# Reading a minibinder's interface with a nucleotidyltransferase domain

The target was a polymerase beta nucleotidyltransferase domain-containing protein from Thermoprotei, possibly a single domain of the full protein. The site was a largely helical surface, with hydrophobic side chains in the middle and charged and polar groups around them.

Target sequence: MDLSNFPWKVHNVRFAILFGSRVTGRGFRWDWDFAVYFSDFKLEYIAGLVYALSKHLNVREDMIDIVPLNLFDDLPCALVLKILNGKVVFYDDEEFYSRQWLRMMGICLDFVVDYEKLKIHETQLKAVERVLK

Starting minibinder: SSEASRQAKEIVAEKPKLKQEALRDILKKRYGIDDPNMSLDEMLDVFEKDGILEIILQVLQQHRERLN

Predicted complex (target, then binder):
Amino acid sequence: MDLSNFPWKVHNVRFAILFGSRVTGRGFRWDWDFAVYFSDFKLEYIAGLVYALSKHLNVREDMIDIVPLNLFDDLPCALVLKILNGKVVFYDDEEFYSRQWLRMMGICLDFVVDYEKLKIHETQLKAVERVLK
Amino acid sequence: SSEASRQAKEIVAEKPKLKQEALRDILKKRYGIDDPNMSLDEMLDVFEKDGILEIILQVLQQHRERLN
Repeated sequence: MDLSNFPWKVHNVRFAILFGSRVTGRGFRWDWDFAVYFSDFKLEYIAGLVYALSKHLNVREDMIDIVPLNLFDDLPCALVLKILNGKVVFYDDEEFYSRQWLRMMGICLDFVVDYEKLKIHETQLKAVERVLK
Repeated sequence: SSEASRQAKEIVAEKPKLKQEALRDILKKRYGIDDPNMSLDEMLDVFEKDGILEIILQVLQQHRERLN
């Protein structure tokens, strides 16, 4: 469905990123996964946002997951990288969004580097195994 | 001086202050380099010598793609 008319700012949102199955096309339930940076984070903002999105998208509330980016320090880098591979669907300030995106990616960079090095070794090992058979 | 370096410079030039600050933060966190006078070419050379310049380019490309 279309998110262009959703009033993100009314719900105290600075920016929102759609990620997960709706972006990748992978997954069994096709949940609506949003990562959201709130202007003044309170836990009740999540419930209000879920309700409003469920009505806007005409889906059940249990089909919507919100990850509060204000709590970035508690998020594993595997999840952060999925979020950063998503699509930004709203920002009130492009520079603020870009600064946070680059900050989060910079903090998780060592995880990215380690993953890429392991993937390269896996490919090389598989090529050697094929030749040795 | 590589193609990856050339492409990274093109992307950084779109928002030079913002993107150079992000690269300096990475240098500080990963290598402990806290030098505000280091040029973009010098920063990219550090990443190239560590063998991660291609990853840095992918990050810059991904940011631009997801913004659009």

All structures and binding effects here came from computation rather than experiment. The binder had 68 residues, so every residue numbered above 68 belonged to the target.

In the starting model, binder helix 2 laid L18, A22, I26 and K29 along the target between R99 and L109, while helix 4 reached from V113 to N85. Salt bridges joined the binder's K15, E21 and R30 to the target's E94, R99 and D110, respectively. Each candidate was made from and compared with the parent sequence, meaning the best design up to that point.

## The two contact helices

The V59P+Q62K variant's predicted engagement with the target faded sharply. In the parent sequence, V59 rested on M105, while Q62 lay against W101 and hydrogen-bonded to N85 and the backbone of L84. The candidate could not be placed reliably on the target. Proline lacks the backbone hydrogen that a helix needs, making it the natural suspect, but its effect was not separated from the lysine's.

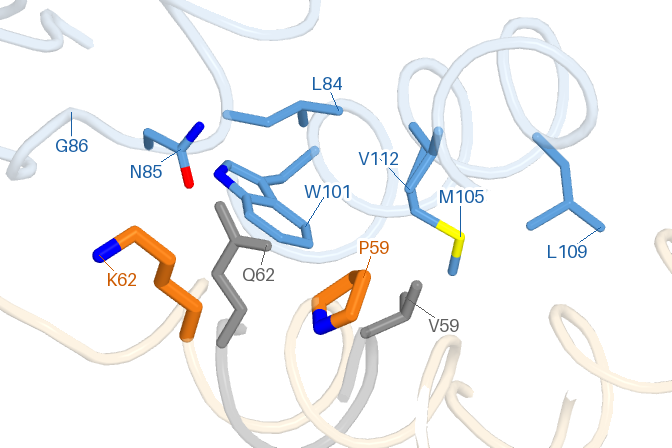
V59P+Q62K near target L84, N85, W101 and M105, with old side chains in gray, new ones in orange and target residues in blue. These views use one predicted model apiece and draw its polar contacts as dashes; the text follows the consensus of the predictions, so the two can differ.

A22T+I26K, compared with the parent sequence, was predicted to reduce affinity greatly. A22 had sat against L102, and I26 had covered G106 and L109. No trustworthy arrangement emerged for the new complex. A polar group and a charge probably suited this nonpolar patch poorly, since both would give up water without gaining an obvious partner.

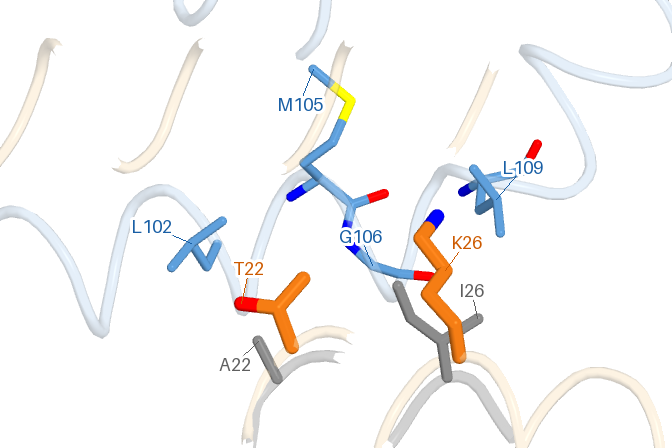
A22T+I26K laid onto the parent sequence's pose, beside target L102, G106 and L109.

With R30M in place, the modelled binder appeared to underperform the parent sequence by a wide margin. Methionine kept the arginine's contact with V113 and removed a positive charge near the target's K117, but it gave up the salt bridge to D110. Binder I55 also lost touch with E116. The bridge seemed to be worth more than any relief from repulsion.

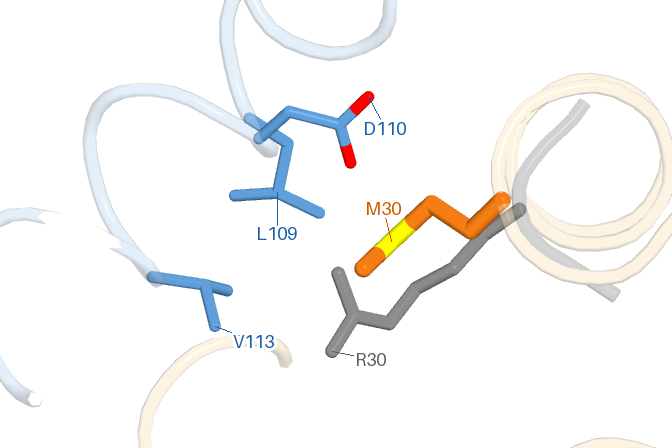
R30M with target L109, D110 and V113.

A22L seemed to leave computed affinity far lower. Alanine had fitted against L102, whereas the leucine variant found no convincing way to sit on the target. Because leucine is also nonpolar, size was the likelier problem: where a methyl group already reaches the target, a longer side chain can hold the helices apart.

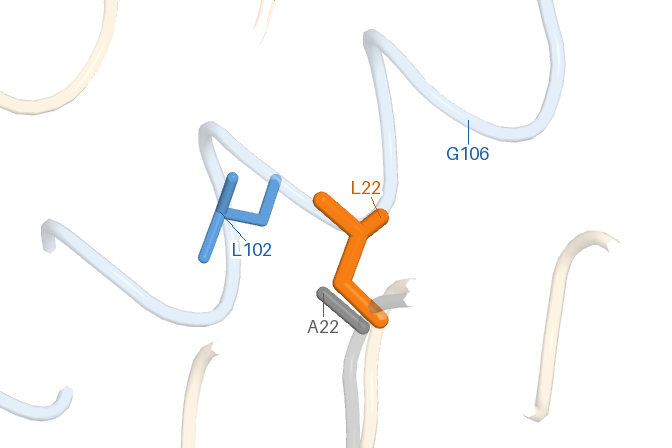
A22L facing target L102 and G106.

## The rim and its neighbouring contacts

The E21W+L67F variant's engagement fell steeply in the prediction. Tryptophan replaced the salt bridge to R99 with packing against R99 and R103, and phenylalanine added S98 to the leucine's contacts with E94 and Y97. Elsewhere, R66 reached W101, but Q62 lost its hydrogen bonds and R30 left V113. The extra aromatic surface apparently did not repay the lost polar interactions, though neither mutation could be blamed alone.

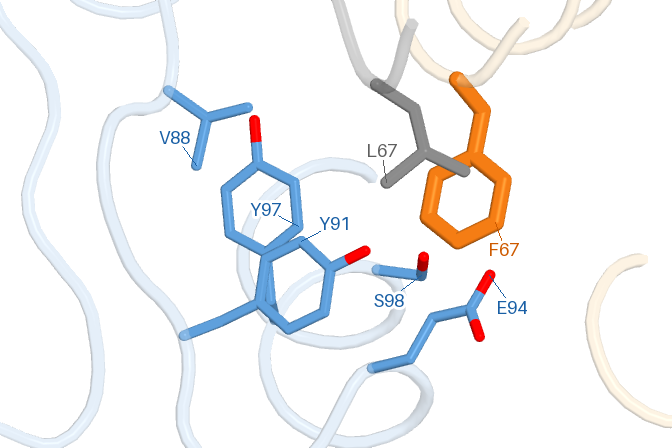
L67F among target Y91, E94, Y97 and S98.

I56L was predicted to reduce affinity relative to the parent sequence. Isoleucine had only grazed L109, and leucine settled against it. However, I26 lost its own contact with L109, L18 moved from L102 toward E95 and S98, and the bridge from K15 to E94 disappeared. A closer fit at one spot may have shifted the rest of the binder out of register.

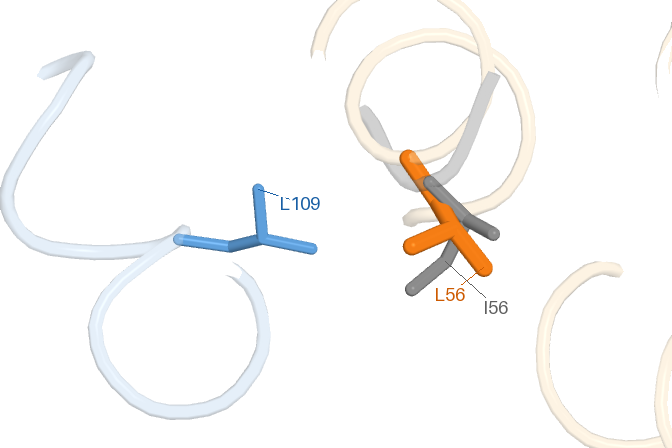
I56L beside target L109, with the old binder laid onto the new pose.

Carrying Q62F+L67R, the binder appeared to fall far short of the parent sequence in predicted affinity. F62 lay against W101 and M105 but could not make the glutamine's hydrogen bonds. R67 kept Y97 and lost E94, despite having the opposite charge to that glutamate. On helix 2, L18, I26 and R30 lost their contacts with L102, L109 and V113, respectively, suggesting a disturbance that spread well beyond the two mutations.

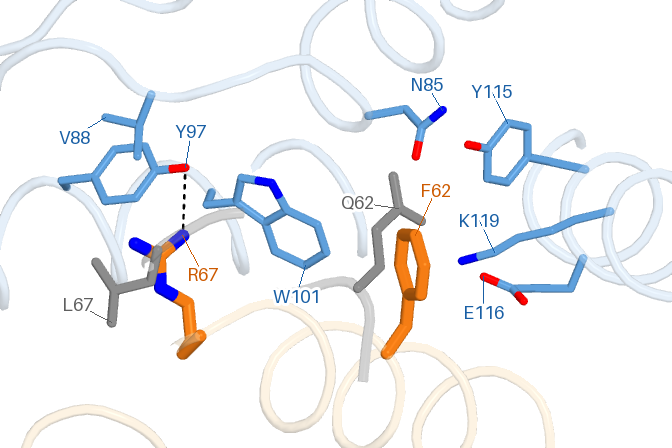
Q62F+L67R with target N85, V88, Y97 and W101.

The calculations suggested that L18S+L67V left affinity much lower. L18 had leaned on R99 and L102, and L67 on E94 and Y97. Both replacements were shorter, and serine was polar as well, so a loss of hydrophobic coverage was plausible. The candidate's placement was too uncertain to confirm this.

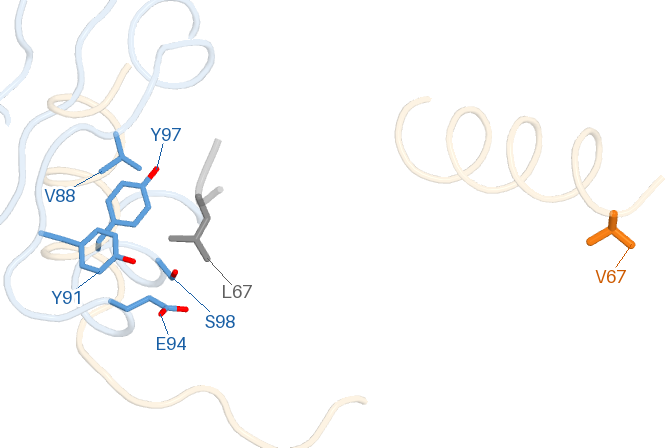
L67V laid onto the parent sequence's pose, near target Y91, E94 and Y97.

## Along the target helix from L102 to L109

The K29R variant's modelled engagement with the target intensified, and it became the parent sequence. Arginine rested on I107 just as lysine had, so the contacts did not explain the gain. Its broad, flat guanidinium group may have covered that surface better while keeping the positive charge.

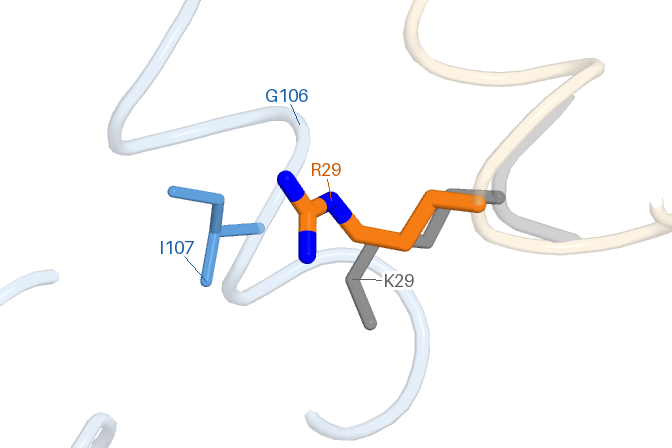
K29R next to target G106 and I107.

K19Y+V59I, compared with this new parent sequence, was predicted to enhance affinity, and both mutations were carried forward. K19 had made no lasting contact, whereas tyrosine reached L102. Isoleucine kept the valine's place on M105 with one more carbon, and L18 gained a contact with S98. Together they probably filled the hydrophobic centre more completely, although their separate contributions remained unknown.

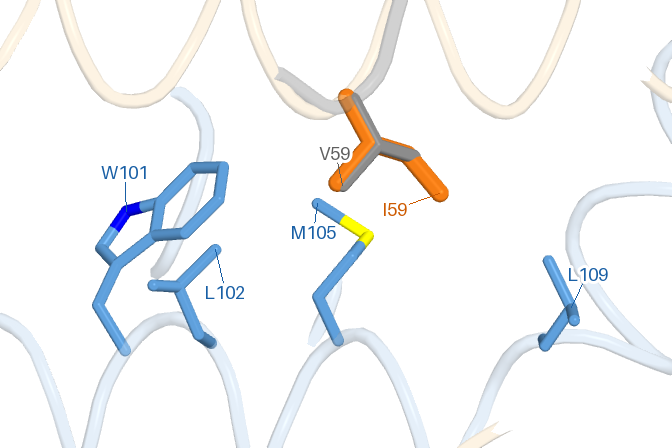
V59I among target W101, L102, M105 and L109.

With I59F in place, the binder was expected to underperform the parent sequence badly. The ring touched W101 and L102 as well as M105, while R30 came near the like-charged K117 and R29 moved away from R103. Touching more residues did not amount to a better fit. The space that accepted valine and isoleucine may have been too tight for a rigid ring.

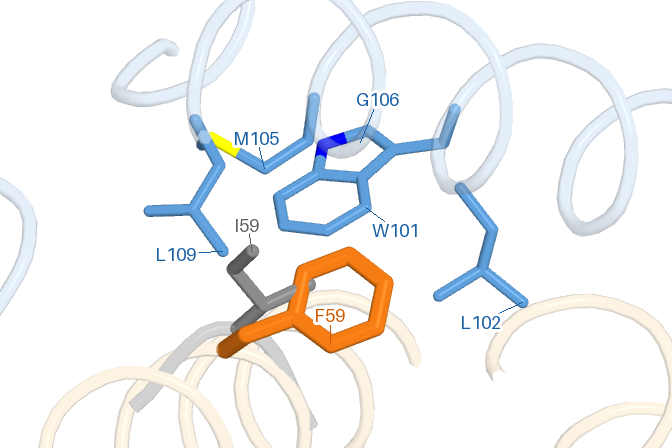
I59F with target W101, L102, M105 and G106.

R29L+I56Y seemed to leave predicted affinity lower. Leucine kept I107 and lay against R103 without the arginine's like charge, while tyrosine, like the isoleucine before it, hardly reached L109. Binder D25 gained a salt bridge to R99, but K15 lost its bridge to E94 and R66 its hydrogen bonds to N85. Those distant losses may have outweighed the gains, and either mutation could have caused them.

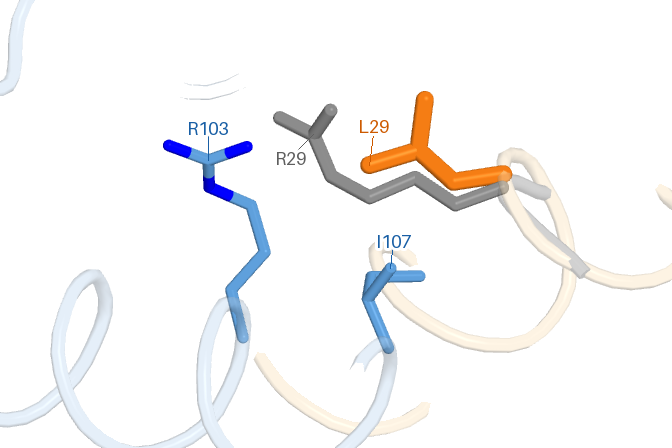
R29L near target R103 and I107, with the old binder laid onto the new pose.

## The W101 patch and the edges of the site

The L18W+H63L variant's computed engagement dropped drastically. In the parent sequence, L18 lay across S98, R99 and L102, while H63 hydrogen-bonded to S98 and nestled against W101 and L102. The candidate gave no dependable bound structure. Crowding by the large tryptophan and loss of the histidine's hydrogen bond were both possible causes, and this pair alone could not distinguish them.

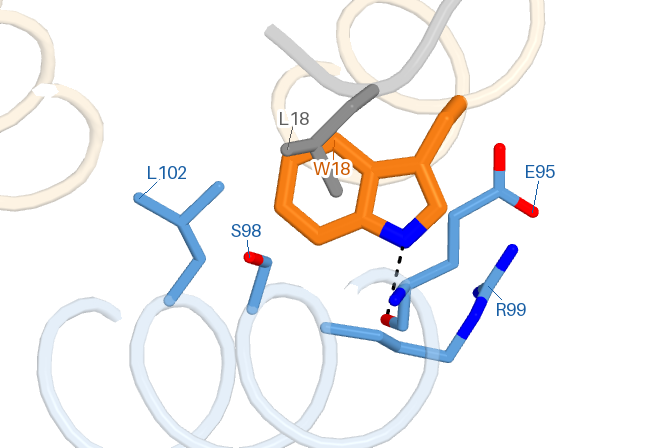
L18W beside target E95, S98, R99 and L102.

H63F was predicted to preserve affinity at about the level of the parent sequence, which was therefore retained. Phenylalanine kept the contacts with S98, W101 and L102 but had no way to hydrogen-bond to the serine, and I56 closed onto L109. The hydrogen bond thus seemed dispensable, provided that a suitable side chain occupied the space.

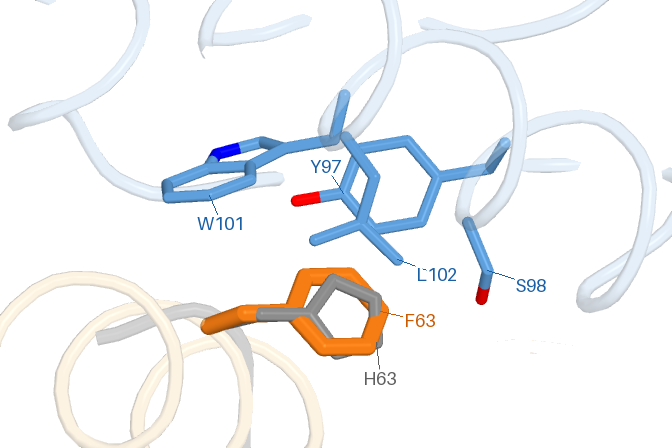
H63F against target Y97, S98, W101 and L102.

With H63V+R66H, the modelled binder appeared to bind less well than the parent sequence. Valine touched the same residues as H63, without the hydrogen bond. At position 66, histidine exchanged the arginine's bonds to N85 and the G86 backbone for bonds to Y97 and W101, and L67 lost Y97. Valine might have filled its space poorly, or the shorter residue at 66 might have cost a useful backbone anchor.

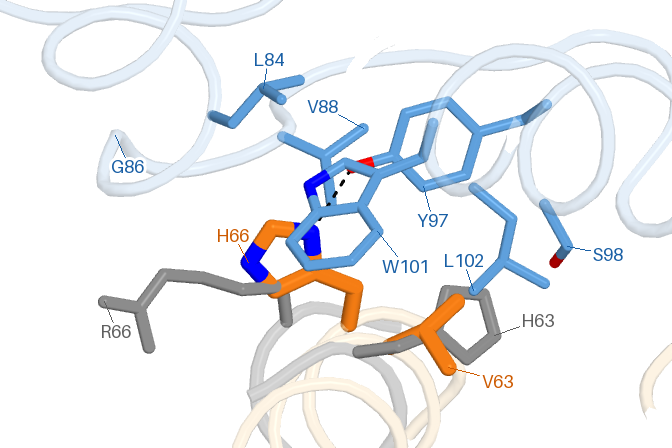
H63V+R66H with target G86, Y97, S98, W101 and L102.

By prediction, R29H left affinity far lower. Histidine still touched I107 and removed the like-charge pairing with R103, and D25 formed a bridge to R99. Yet K15 lost E94, I52 slid from V113 to L109, and I55 lost E116. As with the leucine tried here, removing an apparent repulsion brought no net benefit, which suggested that a long, positive side chain helped to seat the binder.

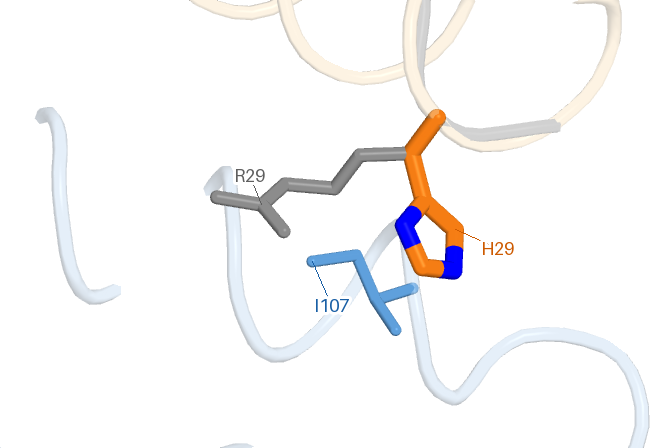
R29H beside target I107, with the old binder laid onto the new pose.

The H63L+R66Q variant's predicted engagement strengthened, making it the next parent sequence. Leucine kept the packing against S98, W101 and L102. Glutamine gave up the arginine's bonds to N85 and G86, instead bonding to Y97 and the L84 backbone while resting on W101. Q62 regained its bonds to L84 and N85, and I59 reached W101.

A nonpolar centre bordered by well-placed hydrogen bonds was a reasonable explanation, though the credit belonged to the pair. Since leucine was accommodated at 63 here, L18W became the likelier cause of the earlier L18W+H63L result.

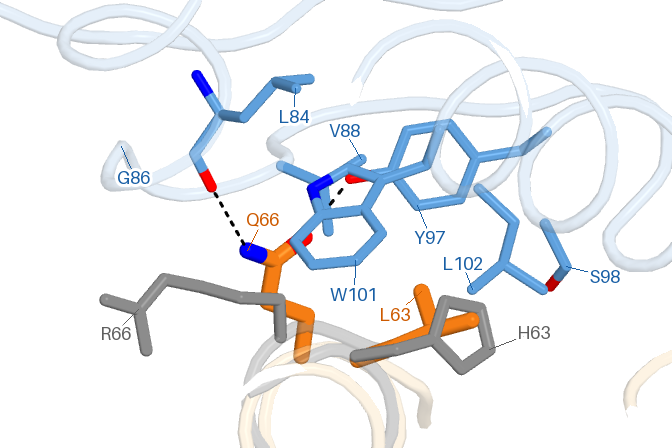
H63L+R66Q among target L84, Y97, S98, W101 and L102.

R29W+Q66I, set against that parent sequence, was predicted to reduce affinity severely. Tryptophan spread over R103, G106 and I107, and isoleucine touched V88, Y97 and W101 but could not replace the glutamine's hydrogen bonds. Although D25 gained a bridge to R99, L18 and Y19 both left L102, and I26 left L109. New hydrophobic contacts at the edges seemed to have come at the expense of the centre.

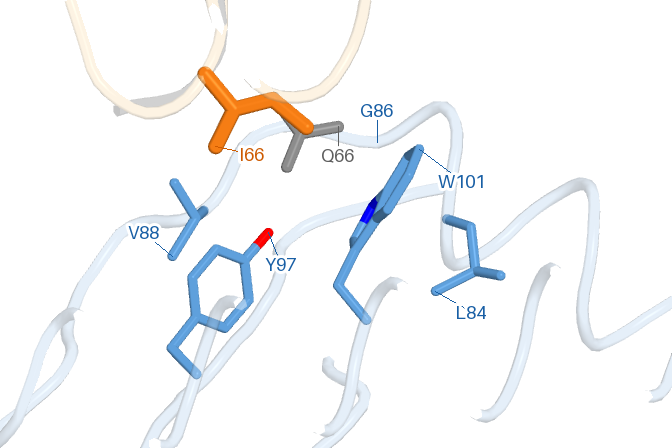
Q66I near target L84, V88, Y97 and W101.

With N68A in place, the binder appeared to match the parent sequence in computed affinity, and the mutation was not kept. Neither asparagine nor alanine made a persistent contact with the target, as was unsurprising for a loop residue at the tip of the chain.

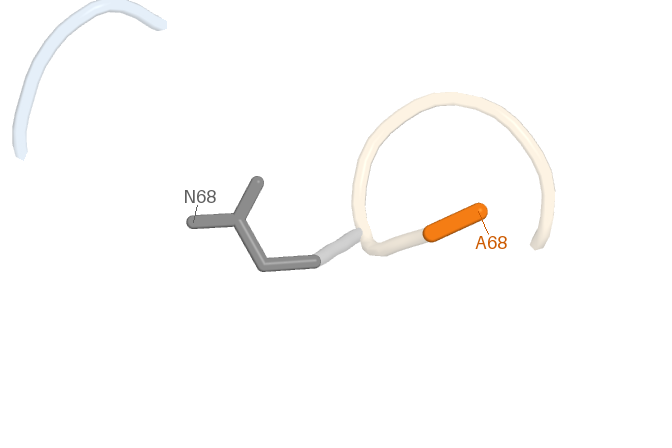
N68A with the old binder laid onto the new pose and no target residue close enough to draw.

## The interface as a whole

The best design overall carried K19Y+K29R+V59I+H63L+R66Q. It was predicted to bind far better than the starting minibinder, and its interface was modelled with confidence.

Final sequence: SSEASRQAKEIVAEKPKLYQEALRDILKRRYGIDDPNMSLDEMLDVFEKDGILEIILQILQQLREQLN

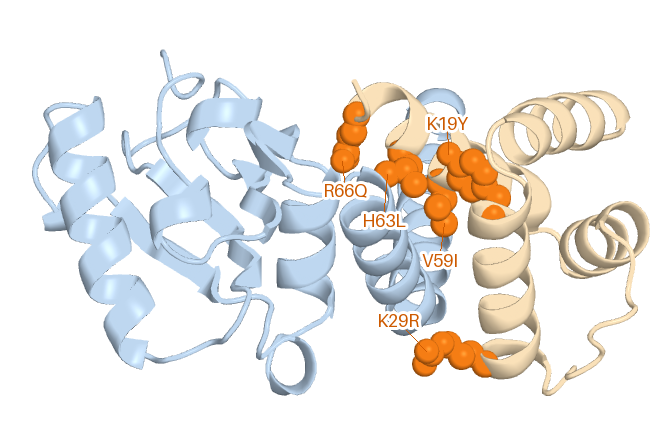
The whole final complex, with the target in pale blue, the binder in pale orange and side chains that differ from the start as orange spheres.

The predictions favored a binder that covered the target's W101, L102, M105 and L109 with closely fitted, mostly nonpolar side chains. On helix 2, that meant leucine at 18, a small alanine at 22 and isoleucine at 26, joined by tyrosine at 19. On helix 4, it meant a moderately sized aliphatic residue such as isoleucine at 59, and leucine at 63, where histidine and phenylalanine were also accommodated. The choices at 19 and 59 were supported as a pair, as were those at 63 and 66.

Around that centre, the predictions favored specific polar residues: arginine at 30 to pair with the target's D110, arginine at 29 over I107, and glutamines at 62 and 66 to hydrogen-bond with the L84 backbone, N85 and Y97. Leucine at 67 covered Y97. K15 was never mutated, but its bridge to E94 vanished in several poorer candidates.

The changes to avoid were extra bulk at 22 or 59, leucine at 56, and loss of the long, positive side chain at 29 or 30. Paired mutations also argued, less directly, against proline within helix 4, a charge at 26, a very small or very large residue at 18, and hydrophobic replacements for the polar residues at 21, 62 and 66. In these models, an added contact tended to help only when the existing packing and polar anchors stayed in place.